# Nanobody substitutions against an HU family DNA-binding protein

The target was an HU family DNA-binding protein from Neisseriales.

Target sequence: MMSSPPTVRNLKLLIRNLRTGQHLKLAIFKHLKGKTMKKAELIKHVASHANVTQGQAEDVINALTTAIRDTVRAGGEIALPDLGKFSSTARAARTSRNPRTGETVEVAAKRVPKFSPTTSFKQLLSDK

Starting nanobody, numbered sequentially along the chain: EVQLVESGGGLVQAGGSLRLSCAASGFDFSKHWMYWYRQAPGKEREWVAAINTLGTPFYADSVKGRFTISRDNSKNTVYLQMNSLKPEDTAVYYCNVYIIWRRRGSPDYWGQGTQVTVSS

Predicted complex (target, then binder):
Amino acid sequence: MMSSPPTVRNLKLLIRNLRTGQHLKLAIFKHLKGKTMKKAELIKHVASHANVTQGQAEDVINALTTAIRDTVRAGGEIALPDLGKFSSTARAARTSRNPRTGETVEVAAKRVPKFSPTTSFKQLLSDK
Amino acid sequence: EVQLVESGGGLVQAGGSLRLSCAASGFDFSKHWMYWYRQAPGKEREWVAAINTLGTPFYADSVKGRFTISRDNSKNTVYLQMNSLKPEDTAVYYCNVYIIWRRRGSPDYWGQGTQVTVSS
Repeated sequence: MMSSPPTVRNLKLLIRNLRTGQHLKLAIFKHLKGKTMKKAELIKHVASHANVTQGQAEDVINALTTAIRDTVRAGGEIALPDLGKFSSTARAARTSRNPRTGETVEVAAKRVPKFSPTTSFKQLLSDK
Repeated sequence: EVQLVESGGGLVQAGGSLRLSCAASGFDFSKHWMYWYRQAPGKEREWVAAINTLGTPFYADSVKGRFTISRDNSKNTVYLQMNSLKPEDTAVYYCNVYIIWRRRGSPDYWGQGTQVTVSS
């Protein structure tokens, strides 16, 4: 038994619903694309998503930030699932040139922070 | 007010030992990692040791096996036992904590430092 094709009215409703969903999606996308999400906006977003107060969300975000910094400073690594790994890497001593004066300056050896994204995070930005 | 007060520095011969203390106040000591740094004359400040909230220690390679970091949460104090001291350990030693307060920037807090001098 063959199903009937959609009517013009049903197609218009479907297009209208798709446009409404795309408009809402576009409005959310414009907000995020046109502006760096600052800490206050991140706190509000996390609080809403996790169903907690903004104060609780801020405390959790600050605790996470501190845990990452502490672990990396002590020579360790910390990974967040579906995001990546925070670690450190050595940077050798080198010389550099002051662009204003042309003088050569010494840059001491030091450790620098490193972020290594997961495969899933790299693929997030792939169209394939 | 966050305060860190180091003590226990002094002059010691190579091969000797010193024990540094850092008394902390103005924050919840048991919830924070504690750090020792040092700065020799003409050099940048460098990390020496860390201790996490569970008492797990971490060391720079230059001090592993010679230095021991510990903490006493009941006294809000972190310690650095320094054994087999070498002239290159000569520096001002600083206690450090990193604390993020709500709606404020993320300050590092430092003590005044305590001088350690190792003579050859």

Every structure and binding effect described here came from computation, with nothing measured.

## 1. Candidate W33K

For W33K, the predicted binding verdict was strongly unfavorable. In CDR1 of the binder, W33 had packed against target D70, T71 and A74. Lysine might in principle have paired with the aspartate, but the candidate could not be placed reliably on the target. A thin, flexible chain was probably a poor replacement for the broad indole ring. The starting nanobody remained the working design.

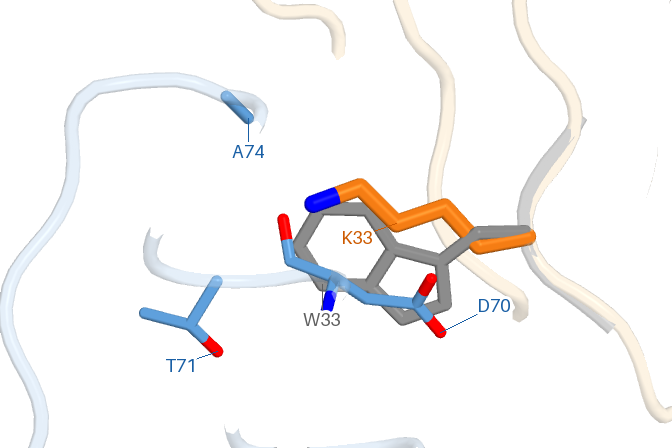
W33K laid onto the earlier design's pose near target D70, T71 and A74, with the old side chain gray, the new one orange and target residues blue. These views use one predicted model apiece and draw its polar contacts as dashes; the text goes by what most predictions agree on, which may be fewer bonds.

## 2. Candidate I100F, W101L

I100F with W101L, both in CDR3, was a large predicted loss for binding. Binder I100 had rested against target N62 and T65, while W101 only grazed N62. No dependable pose emerged, and the pair was dropped. Phenylalanine may have been too bulky, or the tryptophan may have supported the loop's shape.

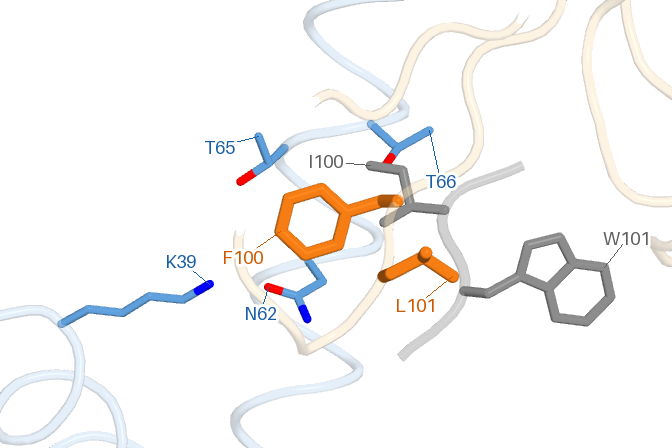
I100F and W101L near target K39, N62, T65 and T66.

## 3. Candidate Y98W, R102Y

After Y98W and R102Y in CDR3, the modelled interface was plausibly far less stable. Binder Y98 had packed against target T66 and R69 and hydrogen-bonded to R69. Binder R102 had lain along target G55 and E58, forming a hydrogen bond to the G55 backbone and a salt bridge with D59.

The new pose was uncertain, and neither substitution was kept. Tyrosine could not supply the arginine's charge, though the larger ring at 98 may also have interfered.

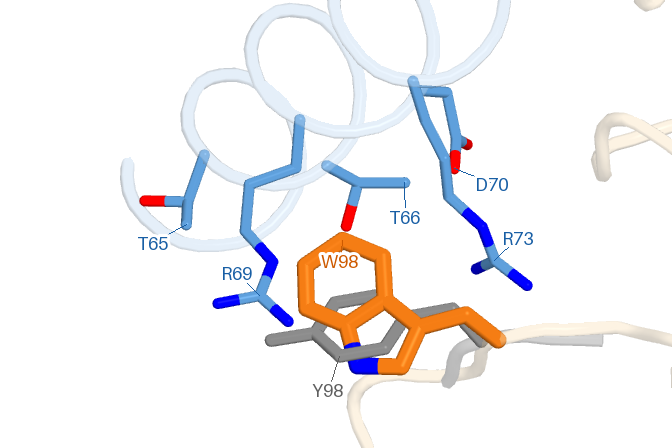
Y98W near target T65, T66, R69, D70 and R73.

## 4. Candidate F58Y, R102L

Predicted affinity after F58Y and R102L was sharply reduced. Binder F58, in CDR2, had packed against target A74, and tyrosine added only a hydroxyl to that ring. Leucine at 102 was the more drastic change, leaving no side-chain partner for target D59 or the G55 backbone. That made it the likelier cause, but no trustworthy pose was available to check. Both were discarded.

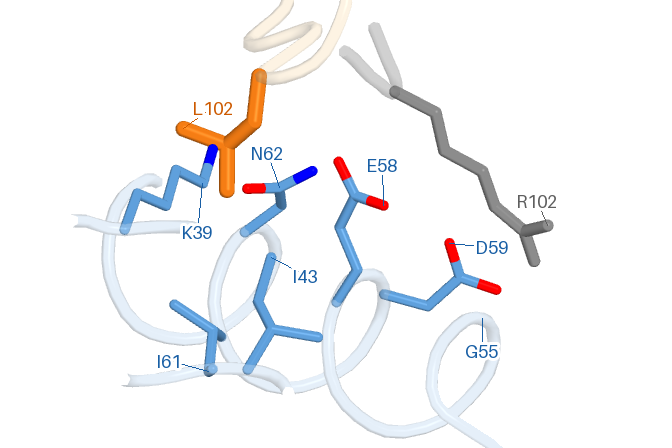
R102L laid onto the earlier design's pose near target K39, I43, G55, E58, D59, I61 and N62.

## 5. Candidate Y98F, R102L

Looking at Y98F with R102L, the computed binding verdict was strongly unfavorable. Phenylalanine kept the ring that had met target T66 and R69 but lacked its hydroxyl, and leucine again removed the charge facing D59. The candidate found no convincing pose and was set aside. Suspicion of R102L grew, although it had not been tested alone.

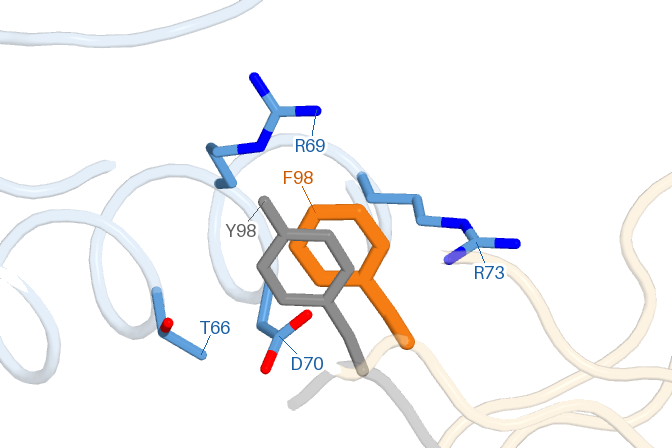
Y98F near target T66, R69, D70 and R73.

## 6. Candidate Y98R, R102K

The combination of Y98R and R102K was a large loss for predicted binding. With no reliable pose, any explanation rested on chemistry. Arginine at binder position 98 would have brought a positive charge toward target R69. Lysine at 102 kept its charge but lacked the flat guanidinium group that lets arginine donate several hydrogen bonds across a wide span. The working design was unchanged.

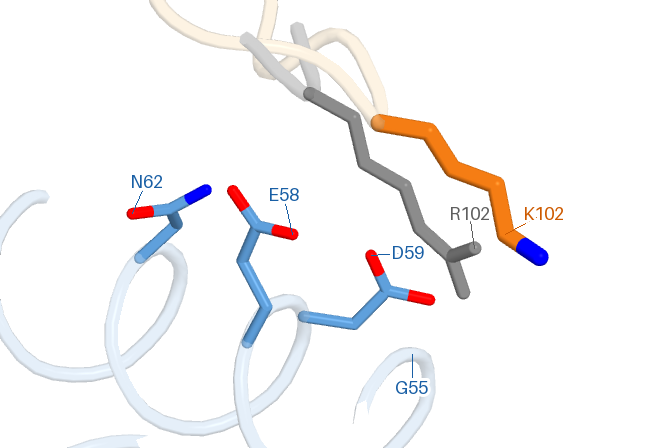
R102K near target G55, E58, D59 and N62.

## 7. Candidate W33L, Y35S

With W33L and Y35S, the predicted interface was plausibly much less stable. Binder Y35 had hydrogen-bonded to target D70 and packed against D70 and R73, close to the patch covered by W33. Shrinking both CDR1 aromatics probably removed too much contact surface from this target helix. The binding pose could not be established, and the pair was abandoned.

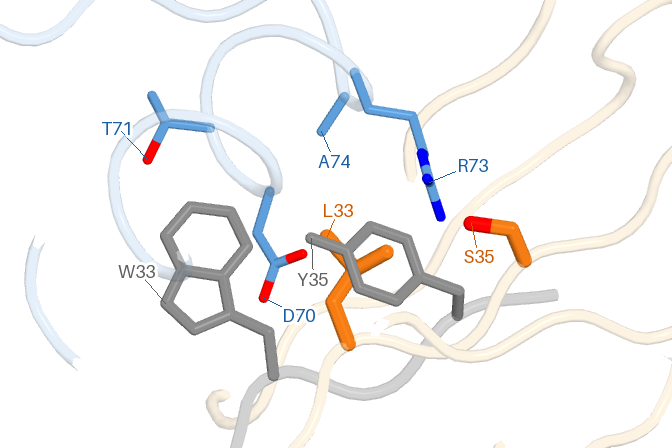
W33L and Y35S near target D70, T71, R73 and A74.

## 8. Candidate Y35N, F58W

Computed affinity after Y35N and F58W was improved. Binder N35 gave up the tyrosine's hydrogen bond and only brushed target D70 and R73. The larger W58 kept contact with target A74 and reached the loop residue G76. Binder framework residues Y37 and W47 began packing against R73, while W33 lost its contact with A74.

Small residues such as alanine and glycine let a broad ring lie close, which may have suited W58, and the shorter N35 may have made room around R73. Their contributions could not be separated, and both entered the working design.

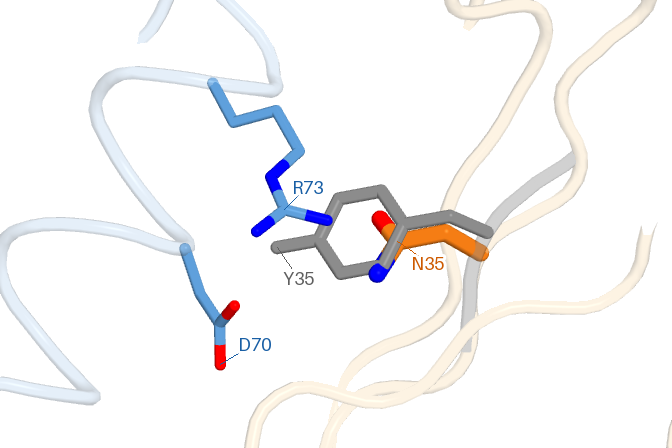
Y35N near target D70 and R73.

## 9. Candidate R102G

For R102G alone, the modelled binding verdict was unfavorable. Binder G102 made a backbone hydrogen bond to target N62, but the contacts with G55, E58 and D59 all disappeared. This isolated the value of the arginine, whose long, positive side chain appeared well matched to that acidic patch. Glycine may also have loosened the loop. R102 was retained.

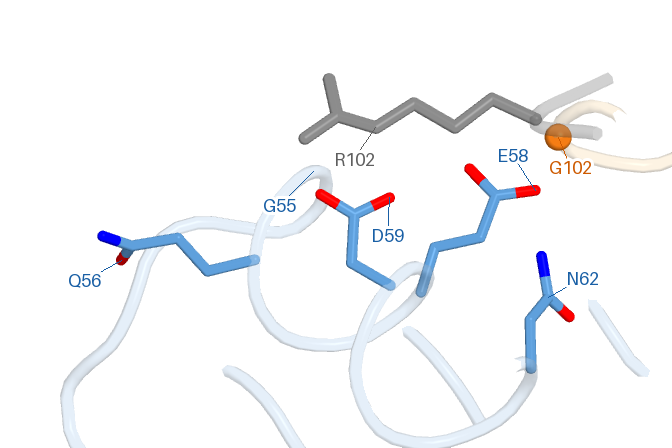
R102G near target G55, Q56, E58, D59 and N62.

## 10. Candidate Y98H, R102K

Y98H with R102K was expected to be a large loss for binding. Histidine offered a smaller, more polar ring to target T66 and R69, and lysine again stood in for the arginine facing D59. No credible pose resulted, so neither was adopted. Both lysine candidates had also changed position 98, leaving the cost of lysine itself unknown.

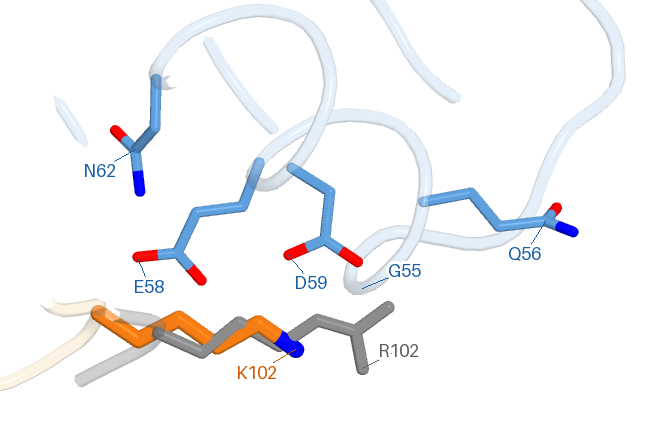
R102K near target G55, Q56, E58, D59 and N62.

## 11. Candidate N96Y

The modelled interface after N96Y was plausibly more stable. In CDR3, binder N96 had hydrogen-bonded to target R73. Tyrosine preserved a hydrogen bond and added packing against the same arginine, while binder D108 lost its salt bridge to it. Aromatic rings pair well with arginine's flat, charged end, and the added contact apparently outweighed the lost ion pair. N96Y joined the working design.

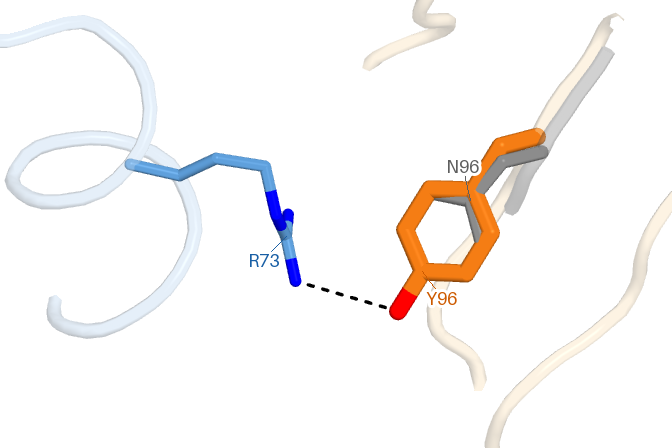
N96Y beside target R73.

## 12. Candidate I100Q, R102Y

Predicted affinity after I100Q and R102Y was reduced. Binder I100 had packed against target N62 and T65, whereas glutamine barely reached N62 and T66. Y102 held no consistent contact in place of the arginine's network. Both sites lost interactions, so both substitutions may have contributed, and neither was carried forward.

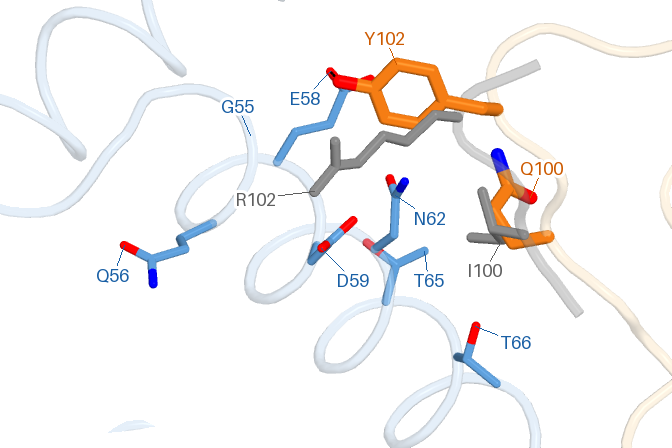
R102Y and I100Q near target G55, Q56, E58, D59, N62, T65 and T66.

## 13. Candidate Y98F, P107A

Looking at Y98F with P107A, the predicted binding verdict was favorable. Binder F98 still packed against target T66 and R69, though the hydrogen bond to R69 was gone. Neither proline nor alanine at CDR3 position 107 touched the target steadily. Elsewhere, binder I100 gained packing against T66, and the R103 backbone regained a hydrogen bond to target E58 seen in the starting design.

Either substitution could have let the loop settle differently, and both went into the working design. The hydroxyl at 98 seemed dispensable, pointing further toward R102L as the trouble in candidate 5, although the background differed.

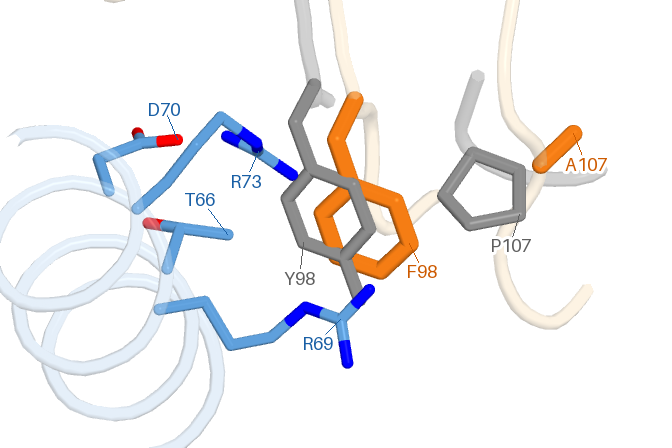
Y98F and P107A, shown with target T66, R69, D70 and R73.

## 14. Candidate F98L, I100V

Together, F98L and I100V were a large computed loss for binding. Binder L98 kept contact with target R69 but lost T66, and V100 kept N62 and T66 but lost T65. Both side chains remained hydrophobic, so size and shape probably mattered along this helix. F98 and I100 stayed.

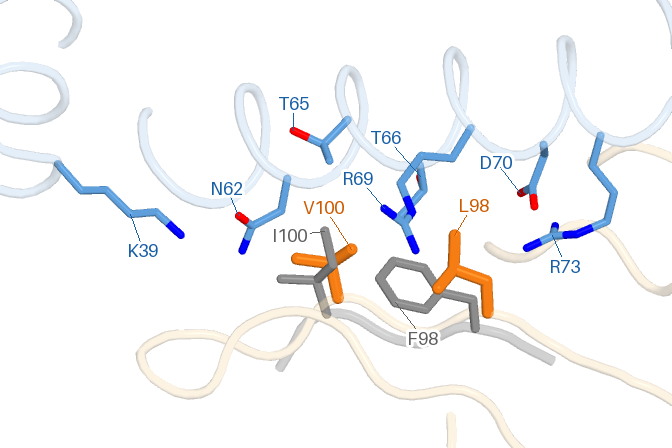
I100V and F98L near target K39, N62, T65, T66, R69, D70 and R73.

## 15. Candidate N35Q, D108Y

After N35Q and D108Y, the predicted interface was plausibly less stable. Binder N35 and CDR3 residue D108 had only skimmed target R73 and R69, respectively. Their replacements each made a hydrogen bond, Q35 to D70 and Y108 to R69. However, binder Y37 lost both its packing and its hydrogen bond with R73, and Y96 lost its hydrogen bond there too. The new bonds apparently did not compensate for disturbing R73, and the pair was rejected.

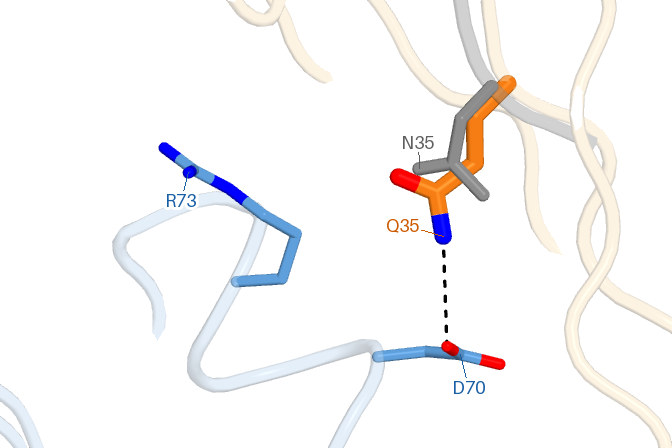
N35Q near target D70 and R73.

## 16. Candidate Y96R, F98N

Modelled affinity after Y96R and F98N was greatly reduced. Where tyrosine had packed and hydrogen-bonded, binder R96 put a positive charge close to target R73. N98 lost T66 and scarcely met R69. Binder W47 also stopped packing against R73, as did I100 against T66. Charge repulsion and the removal of two rings probably compounded each other, and the working design stood.

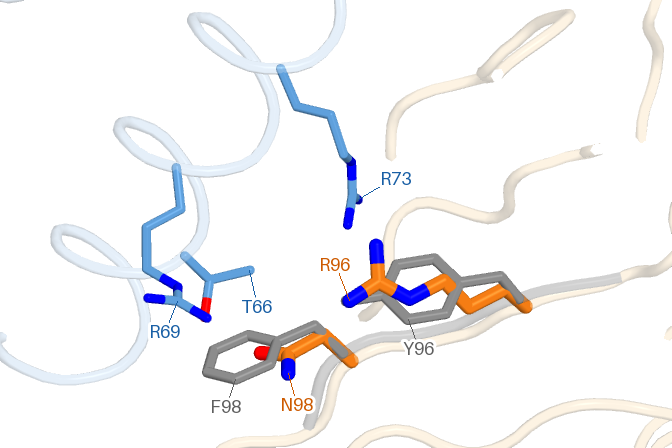
F98N and Y96R near target T66, R69 and R73.

## 17. Candidate N35T, R102Q

For N35T with R102Q, the computed binding verdict was unfavorable. Binder T35 lost the asparagine's faint contact with target R73. Q102 still hydrogen-bonded to the G55 backbone and packed against E58, but it no longer packed against G55, and a hydrogen bond replaced the salt bridge to D59. The missing charge was a reasonable explanation, though N35T may have contributed. Neither was kept.

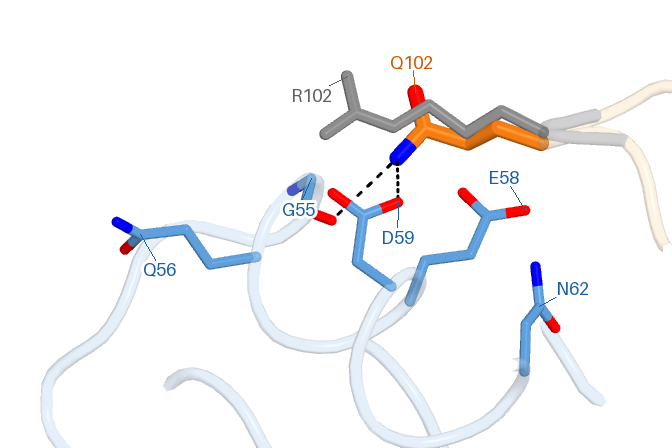
R102Q near target G55, Q56, E58, D59 and N62.

## The final design and what the target favored

The best design was candidate 13, carrying Y35N, F58W, N96Y, Y98F and P107A. It was predicted to bind far better than the starting nanobody, with moderate confidence in the modelled interface.

Final sequence: EVQLVESGGGLVQAGGSLRLSCAASGFDFSKHWMNWYRQAPGKEREWVAAINTLGTPWYADSVKGRFTISRDNSKNTVYLQMNSLKPEDTAVYYCYVFIIWRRRGSADYWGQGTQVTVSS

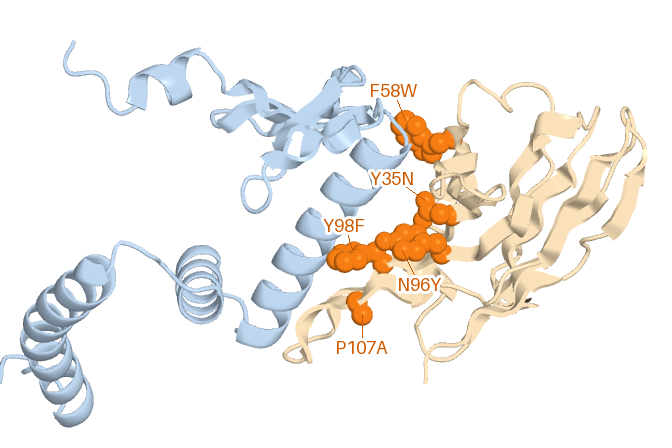
The whole final complex, with the target pale blue, the binder pale orange and side chains that differ from the start shown as orange spheres.

The predictions favored aromatic side chains around target R73, where binder Y37 and Y96 supplied both packing and hydrogen bonds and W47 added packing. They also favored broad rings nearby, with binder W33 against target D70 and T71, and W58 against A74 and G76. Binder position 35 needed little direct contact, and asparagine served in the best design.

Along the same target helix, the preferred binder residues were phenylalanine at 98, against T66 and R69, and isoleucine at 100, against N62, T65 and T66. At the acidic end, the predictions favored binder R102 spanning target G55, E58 and D59, supported by the R103 backbone bond to E58.

They argued against replacing R102 or W33, shrinking the side chains at 98 and 100 together, placing positive charge beside target R69 or R73, and adding hydrogen bonds at the expense of the contacts around R73.